The target is a bacterial DUF4258 domain-containing protein, possibly one domain of it: MIRYDPHAFFQINRREILTSLVEETIANPDKIETKGNKCSFLKCYPERRKMLRVVTREDDHEYVITAYFDRRKPCG

The starting binder is a nanobody, numbered sequentially along its chain: QVQLVEYGGGSVQAGGYLRLSCVASGSSISDYWVGWYRQAPGKERELVASIEEGDTTYYADSVKGRFTISRDNAKNTVYLQMNSLKPEDTAVYYCAAIHRYYGGLVYWGQGTQVTVSS

All structures and binding effects described here are computed predictions rather than measurements.

What happens when the binder takes Y58D in CDR2 and V106Y in CDR3? Predicted binding is greatly reduced, and the starting design remains the current lead. Originally, Y58 packs against target R14, and V106 against target Y4 and F9. The candidate cannot be placed reliably on the target, so its contacts are unknown. Losing one ring or crowding in another could be responsible.

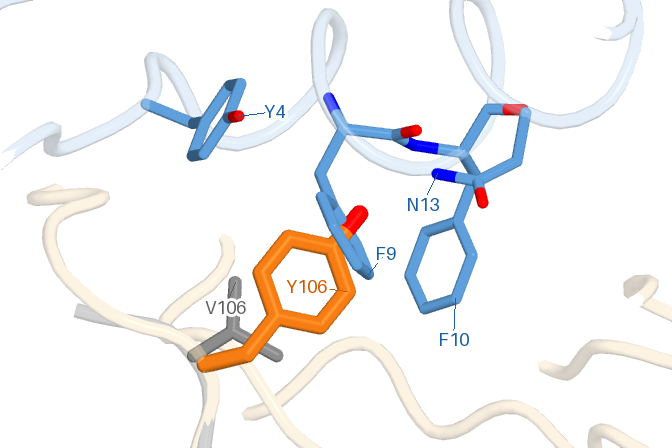
V106Y is overlaid on the earlier pose near target Y4, F9, F10 and N13, with the old side chain gray, the new one orange and target residues blue. The close-ups each come from a single predicted structure, whose polar contacts are dashed; a bond that most other predictions lack is treated as absent in the text.

How does the binder fare with R100P in CDR3? This edit brings a large predicted loss. R100 only grazes target P6, yet with proline no dependable binding arrangement emerges. Proline restricts the backbone and removes its amide hydrogen, so it may disturb the loop's shape.

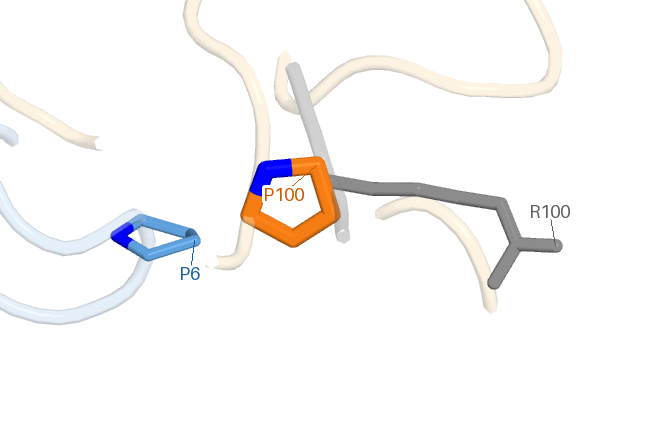
R100P is overlaid on the earlier pose beside target P6.

What follows from Y58W in CDR2 together with Y102R in CDR3? Predicted binding is improved, and this candidate becomes the current lead. W58 still packs against target R14, and its broader ring may suit arginine's flat, charged end. Y102 made a backbone hydrogen bond to target Y63, whereas R102 only brushes target P6 and Y63. The gain comes despite that lost bond and cannot be assigned to either edit alone.

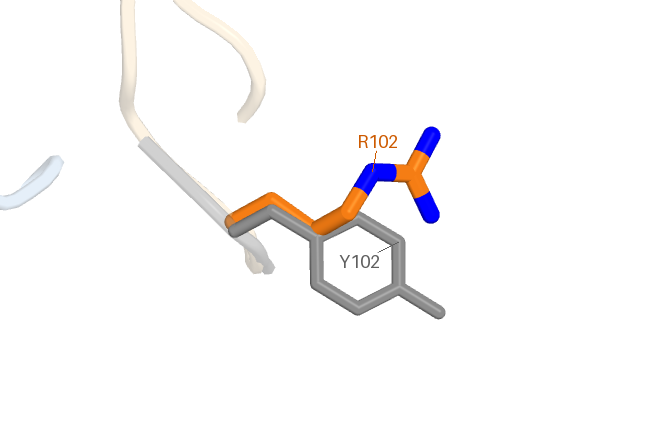
Y102R is shown with no target residue close enough to be drawn.

What is the effect of G35A in CDR1 and G103A in CDR3? The pair is computed to be highly unfavorable. In the current lead, G35 makes slight contact with target F10, and G103 with target Y4, D5 and P6. Adding just a methyl group to each leaves the complex uncertain. One or both sites may need glycine's small size or backbone freedom.

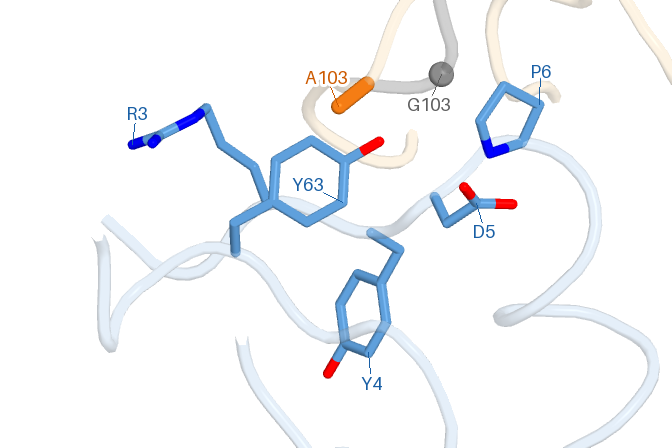
G103A is shown among target R3, Y4, D5, P6 and Y63.

How do E52G in CDR2 and I98L in CDR3 affect the binder? Predicted binding falls sharply. E52 packs against target F10 and forms a salt bridge with target R14, while I98 rests on target Y4. Glycine cannot supply that charge pairing, and leucine branches differently from isoleucine. Either could matter, but the candidate has no trustworthy placement to inspect.

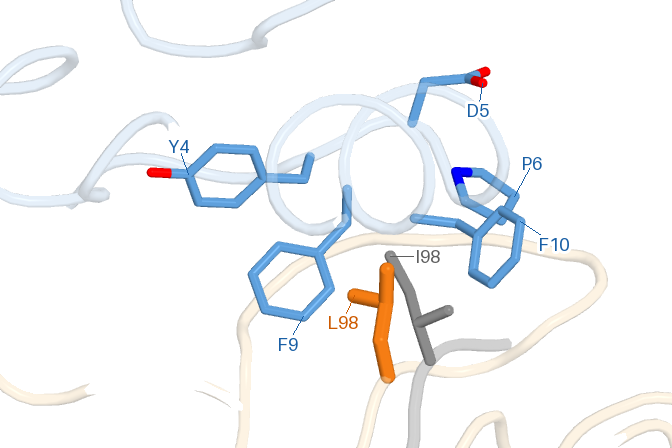
I98L is shown near target Y4, D5, P6, F9 and F10.

What comes of pairing G35D in CDR1 with R102A in CDR3? The result is a large predicted loss, with no well-defined complex. Both original residues touch the target lightly, G35 at F10 and R102 at P6 and Y63. Aspartate would put a charge beside a nonpolar ring, which may be costly, although shortening R102 could also contribute.

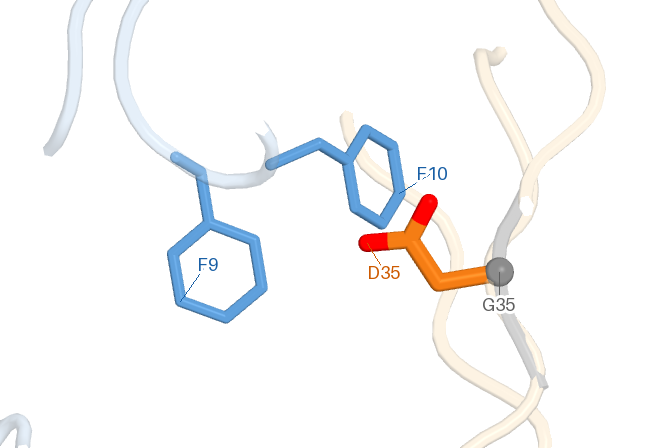
G35D is overlaid on the earlier pose near target F9 and F10.

What does W33Y do in CDR1? It gives a predicted gain and is carried forward into the current lead. Tyrosine packs against target P6, H7 and F10, just as tryptophan did. The unchanged partners do not explain the gain, though a smaller aromatic ring may fit among them more comfortably.

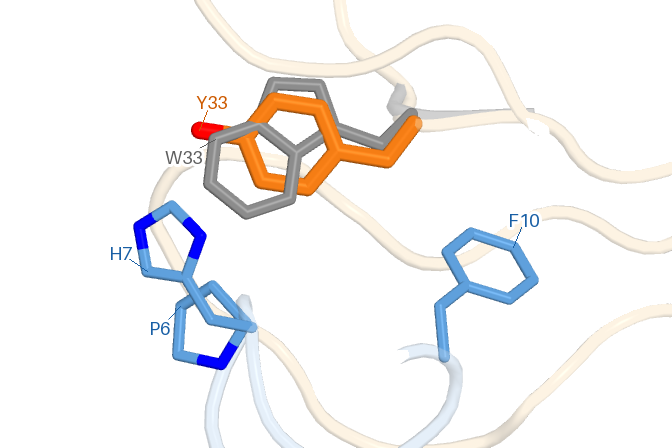
W33Y is shown with target P6, H7 and F10.

How does CDR1 respond to Y33R and G35L? Predicted binding is much reduced, and the binder's position becomes uncertain. Arginine replaces the ring lying against target P6, H7 and F10 with a flexible, charged chain. Leucine adds bulk where G35 just reaches target F10. Either change could upset packing around that phenylalanine.

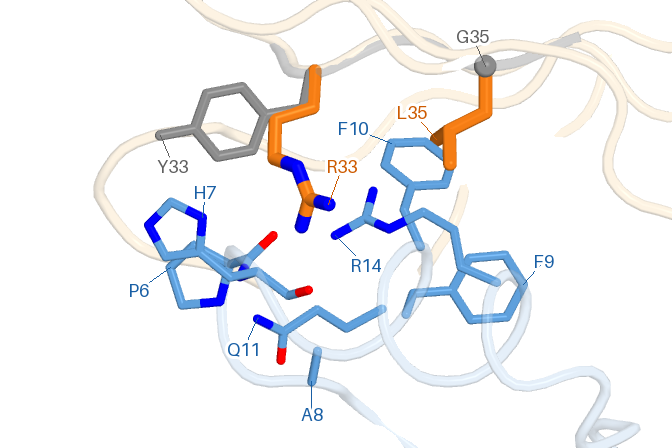
Y33R and G35L are overlaid on the earlier pose near target residues including P6, H7, F9 and F10.

What happens with L105Y in CDR3? Predicted binding is essentially unchanged, so the current lead keeps leucine. Both side chains pack against target M1 and R3, suggesting that this spot at the start of the target chain has room for a ring. Binder R102 also gains a backbone hydrogen bond to target Y63, without a clear overall benefit.

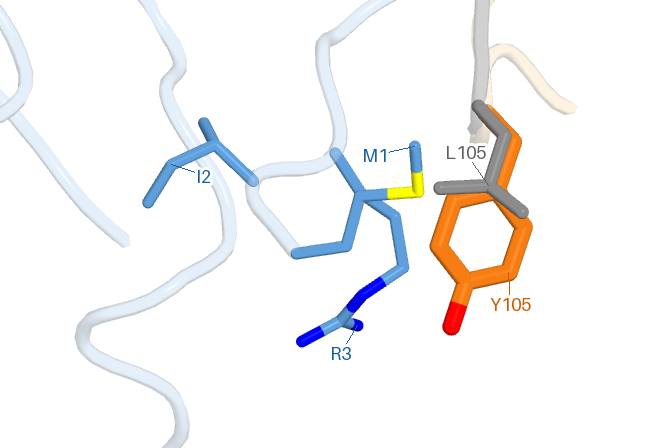
L105Y is shown beside target M1, I2 and R3.

What do W58Q in CDR2 and H99W in CDR3 bring? Together they are computed to be strongly unfavorable. Q58 still packs against target R14, and W99 skims target P6 as histidine did, so the contacts alone do not account for the loss. Glutamine may cover R14 less well than a ring, or the bulky W99 may strain CDR3.

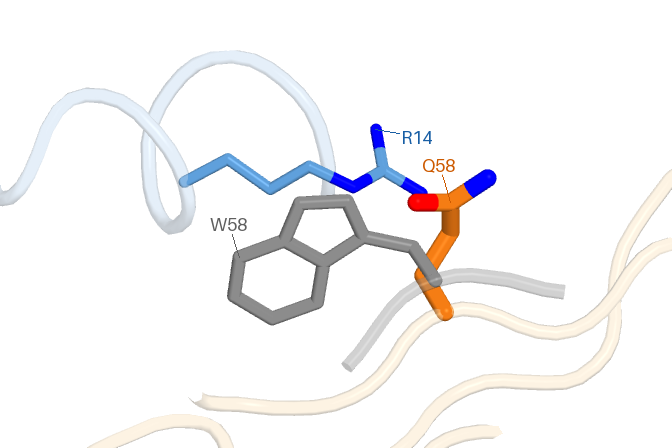
W58Q is shown next to target R14.

How does the binder take R100P combined with G103N, both in CDR3? Predicted binding drops steeply, and no reliable complex is obtained. R100 lies in light contact with target P6, and G103 with target Y4, D5 and P6. Since R100P already caused a large predicted loss by itself, this candidate says little about asparagine at 103.

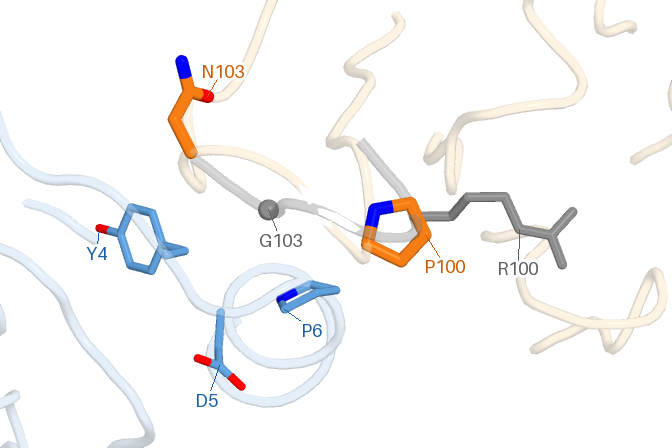
G103N and R100P are overlaid on the earlier pose near target Y4, D5 and P6.

What results from Y33F in CDR1 and Y101K in CDR3? Predicted binding is improved, and both edits enter the current lead. F33 retains the packing against target P6, H7 and F10, while K101, like the tyrosine before it, hardly reaches target P6. Dropping the hydroxyl at 33 may suit these largely nonpolar neighbors, but the lysine could equally be responsible.

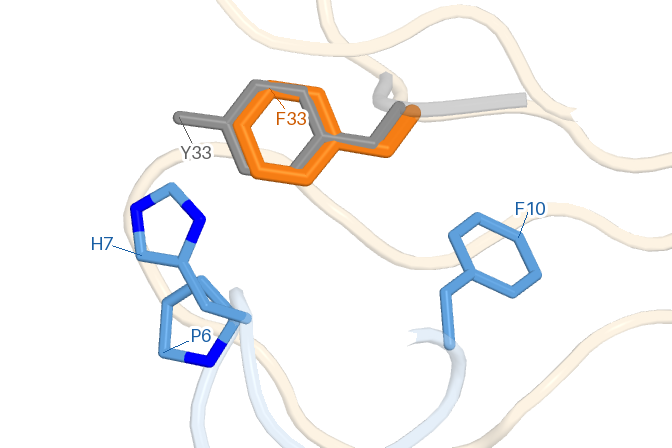
Y33F is shown with target P6, H7 and F10.

What about G35I in CDR1 with L105I in CDR3? This candidate shows a large predicted loss. I105 keeps leucine's contacts with target M1 and R3. Where G35 grazed target F10, I35 packs against target F9, which binder I98 now reaches too. However, binder Y37 loses its packing on target F9 and F10, and binder E44 loses target L18. The added bulk may push the framework away from the target.

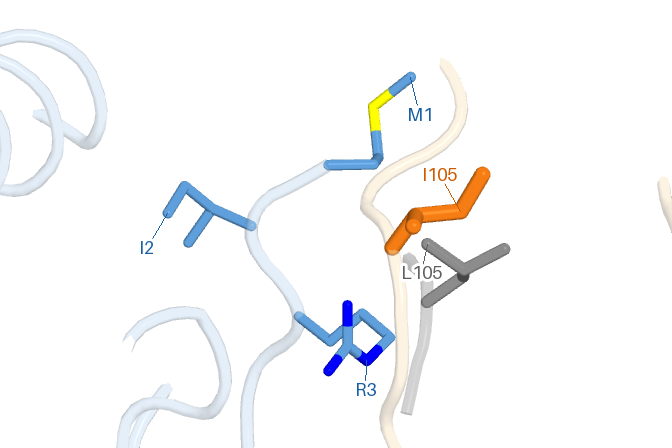
L105I is shown beside target M1, I2 and R3.

How does V106M in CDR3 fare? It is computed to be very unfavorable. Valine packs against target Y4 and F9, whereas methionine leaves Y4 and meets F9 and F10. Binder E52 gains a hydrogen bond to target H7, and binder I98 packs on target P6, but these do not compensate. The longer chain seems a poor match for the space between Y4 and F9.

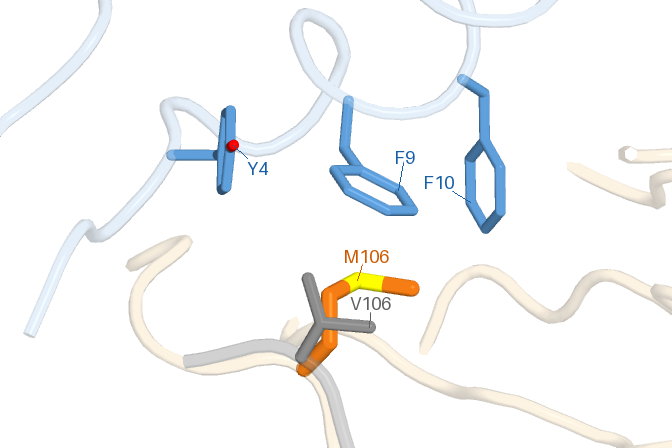
V106M is shown near target Y4, F9 and F10.

What follows when CDR3 takes G103F and V106I? Predicted binding is severely reduced, and the complex cannot be modelled with confidence. Phenylalanine adds a ring where glycine skirts target Y4, D5 and P6, and isoleucine adds a carbon against target Y4 and F9. Crowding is plausible at either site. It might also disturb the backbone hydrogen bond between binder G104 and target Y4.

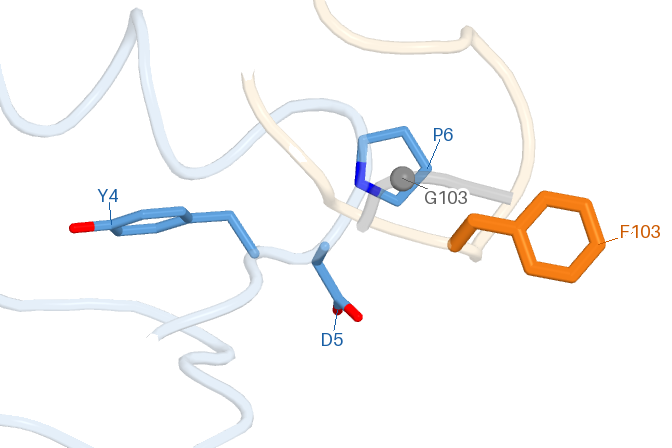
G103F is overlaid on the earlier pose near target Y4, D5 and P6.

What is the effect of S50M in CDR2 alongside L105I in CDR3? A large predicted loss follows. S50 packs against target F10, and M50 extends to target R14 as well. Binder I98 gains contact with that same F10 while binder E52 loses it, suggesting that methionine rearranges the local packing. I105 still meets target M1 and R3, but it appears in two much poorer candidates and cannot be cleared of blame.

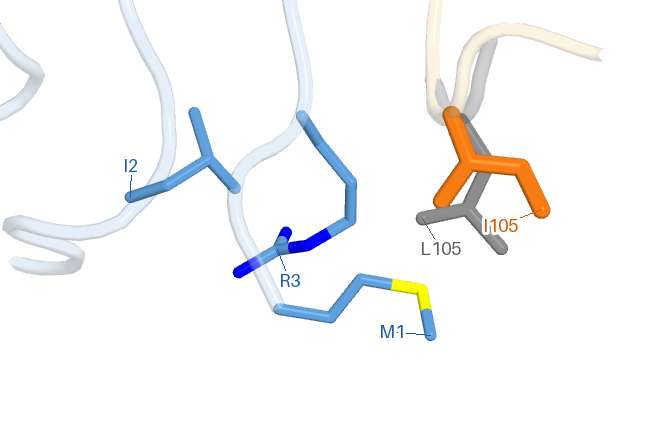
L105I is shown with target M1, I2 and R3.

What does V106T do in CDR3? Predicted binding is greatly reduced. Threonine is close to valine in shape, but swaps a methyl for a hydroxyl. It keeps the contact with target F9 and, like methionine, loses target Y4. The two single edits suggest that this site needs both the right size and a nonpolar surface.

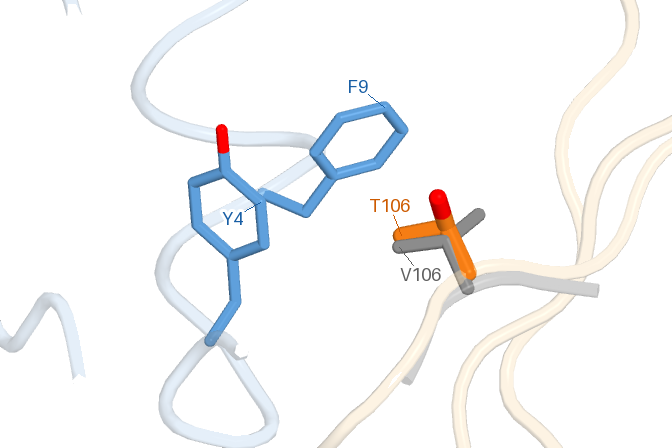
V106T is shown near target Y4 and F9.

How do W58Y in CDR2 and L105P in CDR3 work together? Predicted binding is reduced, though less drastically than with V106T. Y58 preserves packing against target R14, while P105 keeps target R3 but loses target M1. Proline's shorter reach, its rigid backbone or the smaller ring at 58 could each contribute.

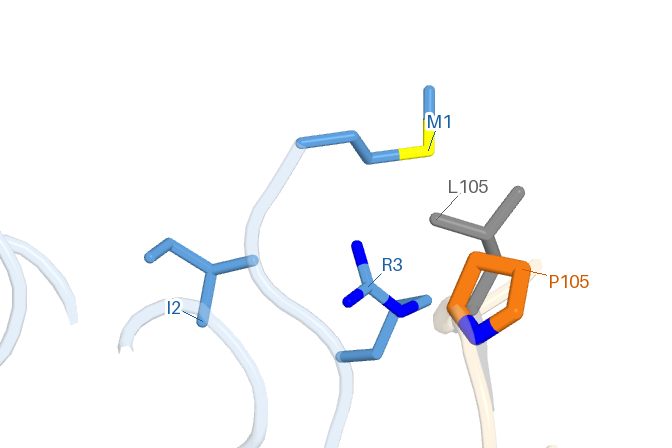
L105P is shown beside target M1, I2 and R3.

The best design overall is the current lead, which carries W33F, Y58W, Y101K and Y102R relative to the start: QVQLVEYGGGSVQAGGYLRLSCVASGSSISDYFVGWYRQAPGKERELVASIEEGDTTWYADSVKGRFTISRDNAKNTVYLQMNSLKPEDTAVYYCAAIHRKRGGLVYWGQGTQVTVSS

Its predicted binding is greatly improved over the starting design, and its interface is modelled with confidence.

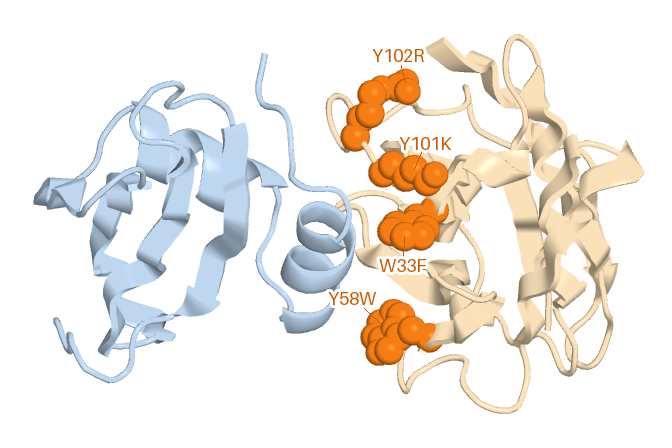
The whole final complex shows the target in pale blue, the binder in pale orange and the side chains that differ from the start as orange spheres.

The predictions favor a binder that fits closely around the target's helical F9 and F10. Binder F33 covers target P6, H7 and F10, and a single aromatic ring is preferred there to tryptophan. The framework contributes too: Y37, L47 and W108 pack around the two phenylalanines, Y37 hydrogen-bonds to target N13, and E44 meets target L18. Target R14 pairs with acidic binder E52 and aromatic W58, while a small S50 sits against target F10.

Along the start of the target chain, the favored CDR3 places nonpolar I98 against target Y4 and joins G104 to that residue through a backbone hydrogen bond. Binder V106 spans target Y4 and F9, and leucine or tyrosine at 105 covers target M1 and R3. Lysine at 101 and arginine at 102 are accommodated, though neither has an isolated benefit.

The clearest things to avoid are proline at binder position 100 and a longer or polar replacement for V106. The predictions also favor keeping G35 and G103, with the caution that every replacement came with a second edit. Extra contacts are not enough: here they repeatedly accompany large predicted losses when existing packing is given up.